The surface this nanobody covers combines a cluster of acidic side chains with neighbouring aromatic and aliphatic ones. It belongs to an SMP-30/Gluconolactonase/LRE-like region domain-containing protein from Exiguobacterium. All structures and binding outcomes here are computed, not measured.

Target sequence: MELHVETLFKMDGFSIIDADLSGDEVIVLVNQDDPVVNWNERTLRLPFHLSSPFIRLLDSETFLVVDVTHEGTPGNAWVIDGRGSILHSFHAGNAIGAVAVNDTGIWIGYADEGVFGEGISTEALVCFSRTGEVLQRYQSDFVRPPTIVDCELLKANQTGVWLCPSIWYDLIHVDSTGRLNKYKTPKLLHDSSALTVRGQVGYFVKDGLLYRWPFGKRERPHIVAKVSGNARGLAEDGRFHFIQIGDYEVSGVQLVNE

Starting nanobody: QVQLVESGGGLVQAGGSLRLSCAASGSSISRYLMGWYRQAPGKQRELVAVISGLGKTAYADSVEGRSTISSDNAKNTVYLQLSSLKPEDTAVYYCNAATSKGGPGSIQIDYWGQGTQVTVSS

Here is the predicted structure of the unmutated complex.
Amino acid sequence: MELHVETLFKMDGFSIIDADLSGDEVIVLVNQDDPVVNWNERTLRLPFHLSSPFIRLLDSETFLVVDVTHEGTPGNAWVIDGRGSILHSFHAGNAIGAVAVNDTGIWIGYADEGVFGEGISTEALVCFSRTGEVLQRYQSDFVRPPTIVDCELLKANQTGVWLCPSIWYDLIHVDSTGRLNKYKTPKLLHDSSALTVRGQVGYFVKDGLLYRWPFGKRERPHIVAKVSGNARGLAEDGRFHFIQIGDYEVSGVQLVNE
Amino acid sequence: QVQLVESGGGLVQAGGSLRLSCAASGSSISRYLMGWYRQAPGKQRELVAVISGLGKTAYADSVEGRSTISSDNAKNTVYLQLSSLKPEDTAVYYCNAATSKGGPGSIQIDYWGQGTQVTVSS
Repeated sequence: MELHVETLFKMDGFSIIDADLSGDEVIVLVNQDDPVVNWNERTLRLPFHLSSPFIRLLDSETFLVVDVTHEGTPGNAWVIDGRGSILHSFHAGNAIGAVAVNDTGIWIGYADEGVFGEGISTEALVCFSRTGEVLQRYQSDFVRPPTIVDCELLKANQTGVWLCPSIWYDLIHVDSTGRLNKYKTPKLLHDSSALTVRGQVGYFVKDGLLYRWPFGKRERPHIVAKVSGNARGLAEDGRFHFIQIGDYEVSGVQLVNE
Repeated sequence: QVQLVESGGGLVQAGGSLRLSCAASGSSISRYLMGWYRQAPGKQRELVAVISGLGKTAYADSVEGRSTISSDNAKNTVYLQLSSLKPEDTAVYYCNAATSKGGPGSIQIDYWGQGTQVTVSS
């Protein structure tokens, strides 16, 4: 198994805040005095201040910006079209640690400061509609869900939502029917910085190493490649397993069986 | 950085109780999600309990009802009270301080103590 890396976006002079990749489509949020979005060969200037924002593709025509918190504004999540028009805005809670999107909705996972704080962030994981309606809450809407103290490692795809709390170390799957399954992660994978799932196989990034682990079996994880610690796992909707986000460059990361 | 020192471990008979202490220095425990983990020989480390700076607690399912975590901010110390002890509670118990504020690329930061041995005999 071999790691192939492809540069998808480069720029000079301004740092990249966050990016997303869906299929072969890339969107990039840049810190250029005001926040600037590069998408589909267009540059869109956002009319608001952001402190630590996430950006995610929603479909071929819209994207999402979510800020971890901001005082003095009516919301911290915005659905925006390709012309820069704000279609919807809503409150997504404070201390946001992860943002993932699938056909069910916008999934937001919270850092421990939010989970043990106040408001909606105490749910640890919330699914919102594109208009900001709460569709699902982890603590409230499941019968005796596995206890978690954060949700900062989160992956959404067509089969559901995968989370791996850095403190609790369980790999938890919420499937498309709302059923929860959990798998005890080996110690070697604890405190991983990135996750993606392909079938019954988890791919974890920890300390610059990419691990492959067939979960639900008595198999140990093994190292399959070296990878940057700034990687984030991608859905199984294209050839890339991870996105790498540098200060001036965005790359797709593909595992190739050889 | 915070430094953590556990104490209060030892040999105890089954059915007994034990109070573990985690003394912190270098930073206030109120800035962290403080926790107790344990690791039995040949097993993975498992979470026992956590307490936040706001006093909110959570317990692993395996110990709910038999353990109590508490904090004393004035002494910068976290406690774990274990009761109705069984031989399977024999483990090294570790104190942990963790924090994350969220954001893209945010990192969970963990600080660990050296551990204290608890041995439960019949």

Nanobody positions are numbered sequentially along the chain. Initially, CDR2 gathers around target F116, while CDR3 reaches target D112, E113 and E152. Each round modifies the best design so far, called the parent sequence.

## Round 1: CDR1 and CDR3

The substitutions are L to P at position 33, G to D at 102, P to I at 104 and S to D at 106, giving a large predicted loss. Originally, binder L33 rests against target D112 and F116, and binder S106 hydrogen-bonds to target E152. The variant cannot be placed reliably, so repulsion between the new aspartates and the acidic surface is only a plausible explanation.

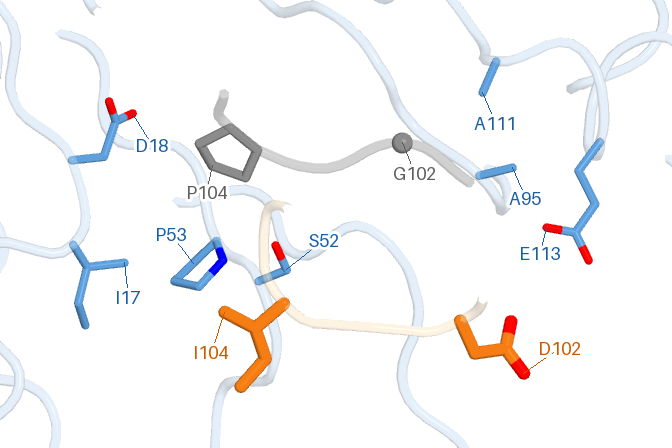
G to D at 102 and P to I at 104 are overlaid on the earlier pose near target D18, P53 and E113, with old side chains gray, new ones orange and target residues blue. Throughout, dashed lines are the polar contacts of just the one model drawn; the text follows the consensus of the predictions, so the two can differ.

## Round 2: Larger side chains

With A to W at position 58, T to H at 99, S to K at 100 and G to Y at 103, the modelled interaction gets much weaker. In the parent sequence, A58 touches target F116 and G103 makes a backbone hydrogen bond with target I96. Bulky rings may not fit there, though no dependable pose shows this.

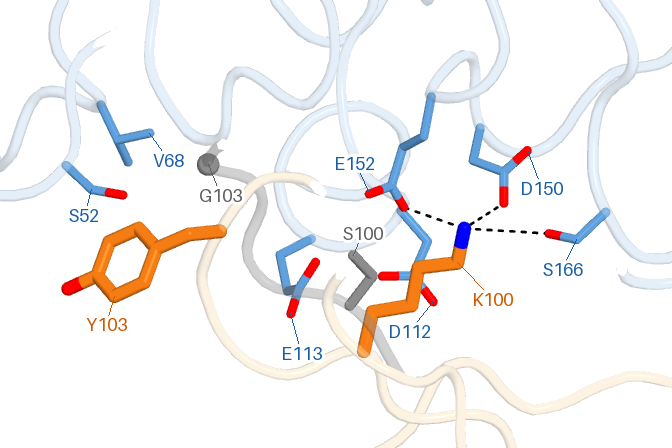
S to K at 100 and G to Y at 103 appear beside target V68, D112 and E152.

## Round 3: Positions 58 and 100

A variant with A to G at position 58 and S to R at 100 is predicted to bind worse. It gives up a methyl group against target F116 and a hydroxyl bonded to target E152. Its placement is uncertain, leaving the cause open.

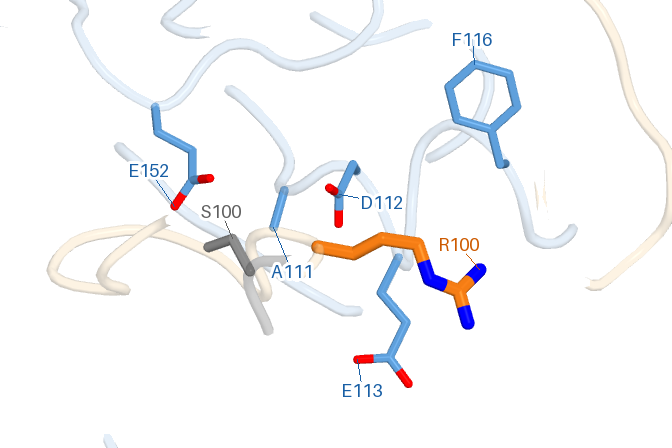
S to R at 100 is overlaid on the earlier pose near target D112, E113 and E152.

## Round 4: Arginines and a glycine

K to R at position 56, S to G at 100, K to R at 101 and P to R at 104 together bring a large predicted gain. This becomes the parent sequence.

In CDR3, the proline lay against target S52, P53 and F54. Binder R104 keeps the contact with F54, adds a salt bridge to target D18 and hydrogen-bonds to the target backbone at P53 and I96. Position 101 switches its salt bridge from target E113 to E152, while its backbone bonds to D112 and E113. In CDR2, R56 additionally reaches target T122.

Binder positions 100, 103 and 106 lose hydrogen bonds. Pairing long cationic side chains with carboxylates probably outweighs this, but no single substitution can take the credit.

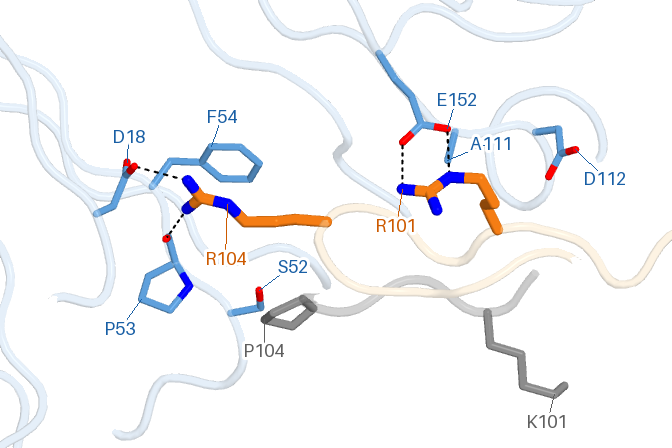
P to R at 104 and K to R at 101 are shown near target D18, F54 and E152, with the old binder overlaid on the new pose.

## Round 5: Positions 57 and 103

Combining T to A at position 57 with G to K at 103 produces a large predicted loss. Binder G103 lightly brushes target V68, I96 and A111, and may have no room for a side chain, even a positive one. Without a trustworthy pose, that remains a guess.

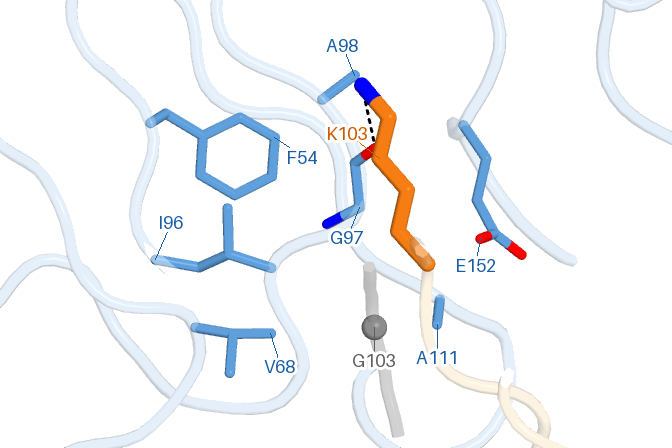
G to K at 103 is shown among target V68, I96 and E152.

## Round 6: CDR2 and CDR3

R to T at position 56, A to V at 58, R to F at 101 and G to A at 102 make the modelled interaction far weaker. Binder F101 cannot form the salt bridge to target E152 and lies against target F116 and I167 instead. The nanobody shifts, and its R104 no longer nestles against target D18. Losing a charged anchor may unsettle the whole loop.

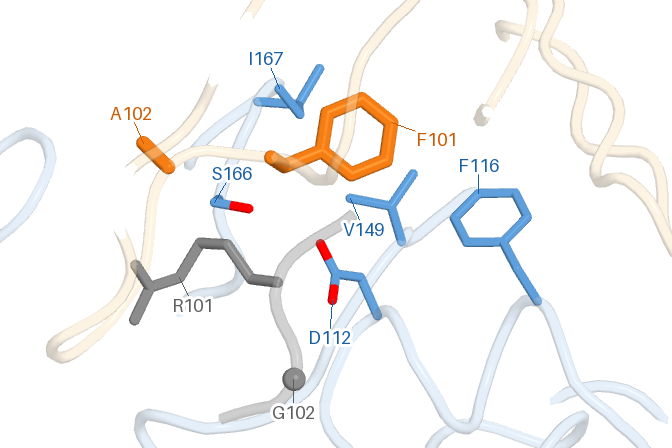
R to F at 101 and G to A at 102 appear near target F116, S166 and I167, with the old binder overlaid on the new pose.

## Round 7: Positions 57 and 102

After T to F at position 57 and G to K at 102, the design is predicted to bind better, and both substitutions carry forward. Binder K102 settles against target E113, which glycine only skimmed, while position 57 remains marginal to target F116. Added contact and complementary charge at 102 are the likelier explanation, although neither substitution is tested alone.

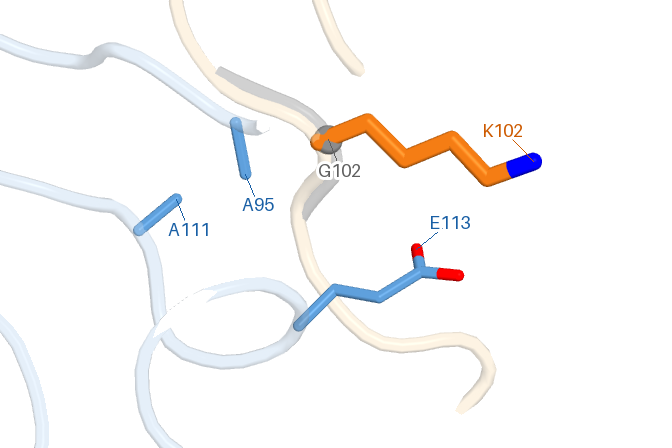
G to K at 102 is shown with target A95, A111 and E113.

## Round 8: Exchanging basic residues

A large predicted loss follows R to K at position 56, G to S at 100, R to K at 101 and K to R at 102. Binder K56 no longer reaches target T122, and binder K101 keeps its salt bridge to target E152 but fits less closely. The new serine presses on target E113. Net charge is unchanged, so shape seems to matter too.

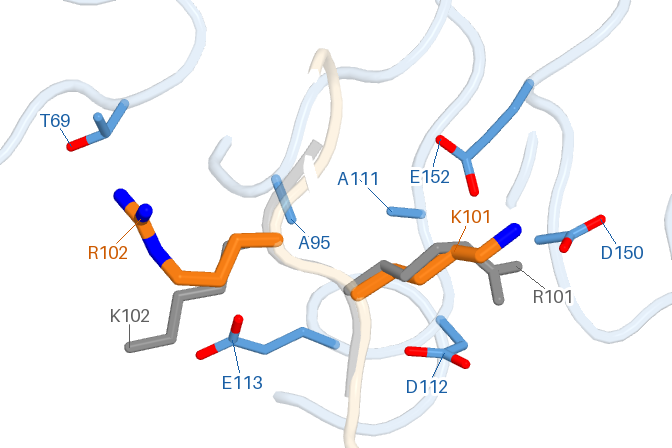
R to K at 101 and K to R at 102 appear beside target D112, E113 and E152.

## Round 9: Neutral polar residues

With R to N at position 101 and R to S at 104, the nanobody is predicted to bind much worse. Both residues keep their own backbone hydrogen bonds, but the salt bridges to target E152 and D18 disappear. Asparagine still hydrogen-bonds to E152, suggesting that neutral contacts cannot replace the two charge pairs.

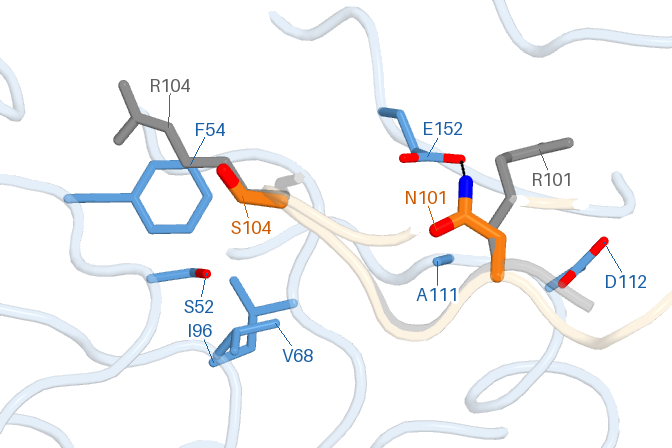
R to N at 101 and R to S at 104 are shown with target F54, I96 and E152.

## Round 10: Positions 50 and 54

V to I at position 50 and L to H at 54 yield a predicted gain, and both join the parent sequence. These CDR2 residues keep their partners: target F116 for position 50, and target G117 and E118 for 54. Isoleucine may fill space better, and histidine may suit an acidic neighbour, but the contacts do not explain the gain.

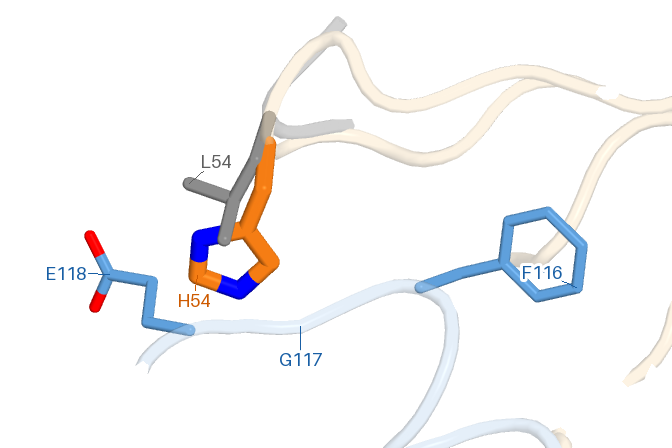
L to H at 54 appears beside target F116, G117 and E118.

## Round 11: Phenylalanines in CDR2

The modelled interaction weakens sharply with S to F at position 52 and H to F at 54. Binder F52 touches target F116 and V149 but lacks serine's hydrogen bond to the F116 backbone. Binder F54 finds no stable partner. This edge appears to reward polar contacts over extra hydrophobic bulk.

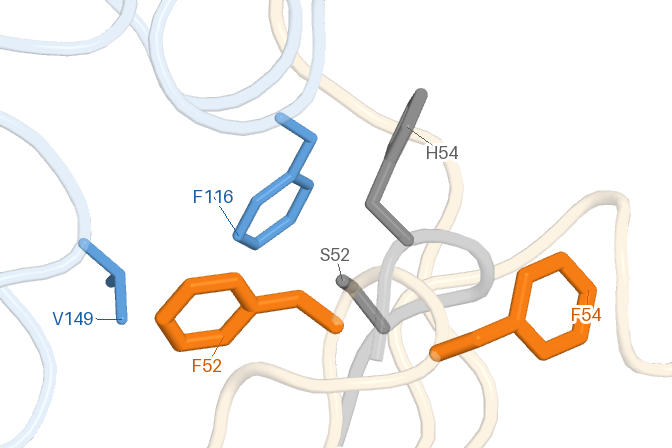
S to F at 52 and H to F at 54 are shown with target F116 and V149, with the old binder overlaid on the new pose.

## Round 12: Revisiting both loops

I to V at position 50, H to N at 54, R to K at 101 and K to R at 102 give a large predicted loss. Binder N54 gains hydrogen bonds to the target backbone, and binder R102 a salt bridge to target E113. Reduced packing against target E118 and E152 might outweigh these, but the size of the loss is hard to explain.

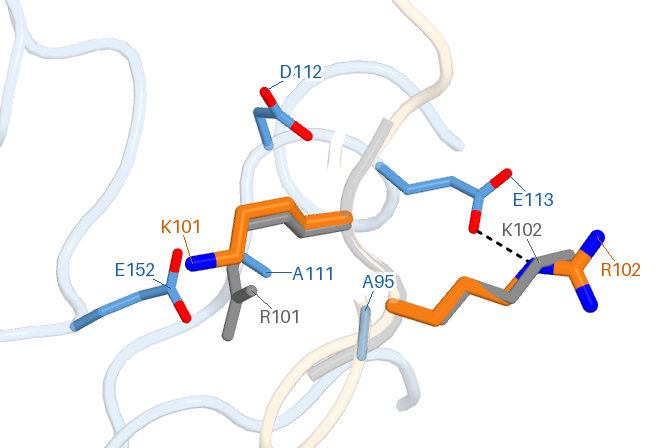
R to K at 101 and K to R at 102 are drawn near target A111, E113 and E152.

## Round 13: Positions 56, 59, 100 and 104

R to Y at position 56, Y to W at 59, G to S at 100 and R to K at 104 leave the design predicted to bind far worse. Binder K104 stays positive yet makes no salt bridge to target D18. CDR2 also loses contact with target T122 and a hydrogen bond to target F116, so either loop could be responsible.

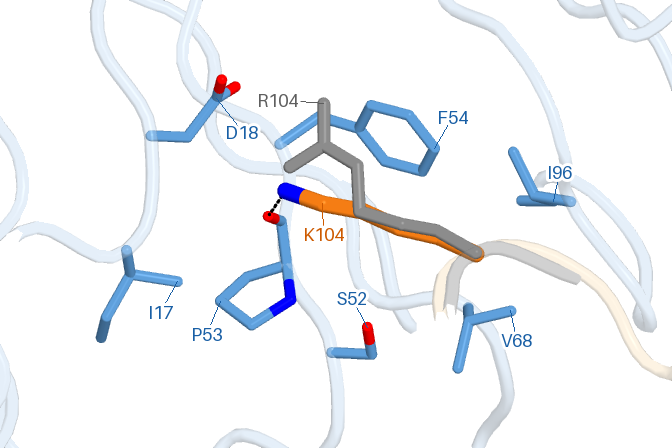
R to K at 104 is shown among target D18, P53 and F54.

## Round 14: Positions 101 and 108

R to K at position 101 with Q to R at 108 leaves predicted binding about level, so the parent sequence stays. Here binder K101 preserves arginine's contacts, and binder R108 adds a salt bridge to target D112. Either lysine is tolerated at 101 or the new bridge offsets its cost.

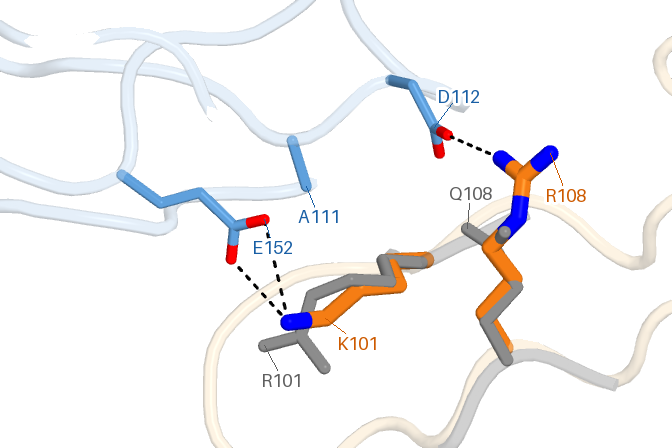
R to K at 101 and Q to R at 108 appear with target A111, D112 and E152.

## What the predictions favor

The best design comes from round 10, includes the substitutions of rounds 4 and 7, and is predicted to bind far better than the start.

Final nanobody: QVQLVESGGGLVQAGGSLRLSCAASGSSISRYLMGWYRQAPGKQRELVAIISGHGRFAYADSVEGRSTISSDNAKNTVYLQLSSLKPEDTAVYYCNAATGRKGRGSIQIDYWGQGTQVTVSS

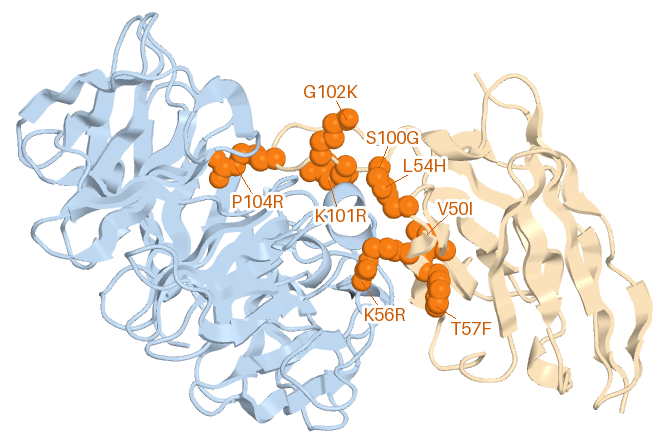
The final complex has the target in pale blue and the binder in pale orange, with side chains that differ from the start as orange spheres.

The predictions favor a basic CDR3 with precisely placed charges: arginine at 104 for target D18, arginine or possibly lysine at 101 for target E152, and lysine at 102 beside target E113. Glycines at 100 and 103 may give that loop room.

Around target F116, they favor hydrophobic packing from binder L33, I50 and A58, a small hydrogen-bond donor at 52, histidine at 54 beside target E118, and a long arginine at 56 reaching target T122. Framework L47 covers target I167 and W168.

Since every round combines substitutions, the warnings are tentative: avoid adding acidic residues to CDR3, neutralizing 101 and 104, enlarging 103, or putting phenylalanines at binder positions 52 and 54.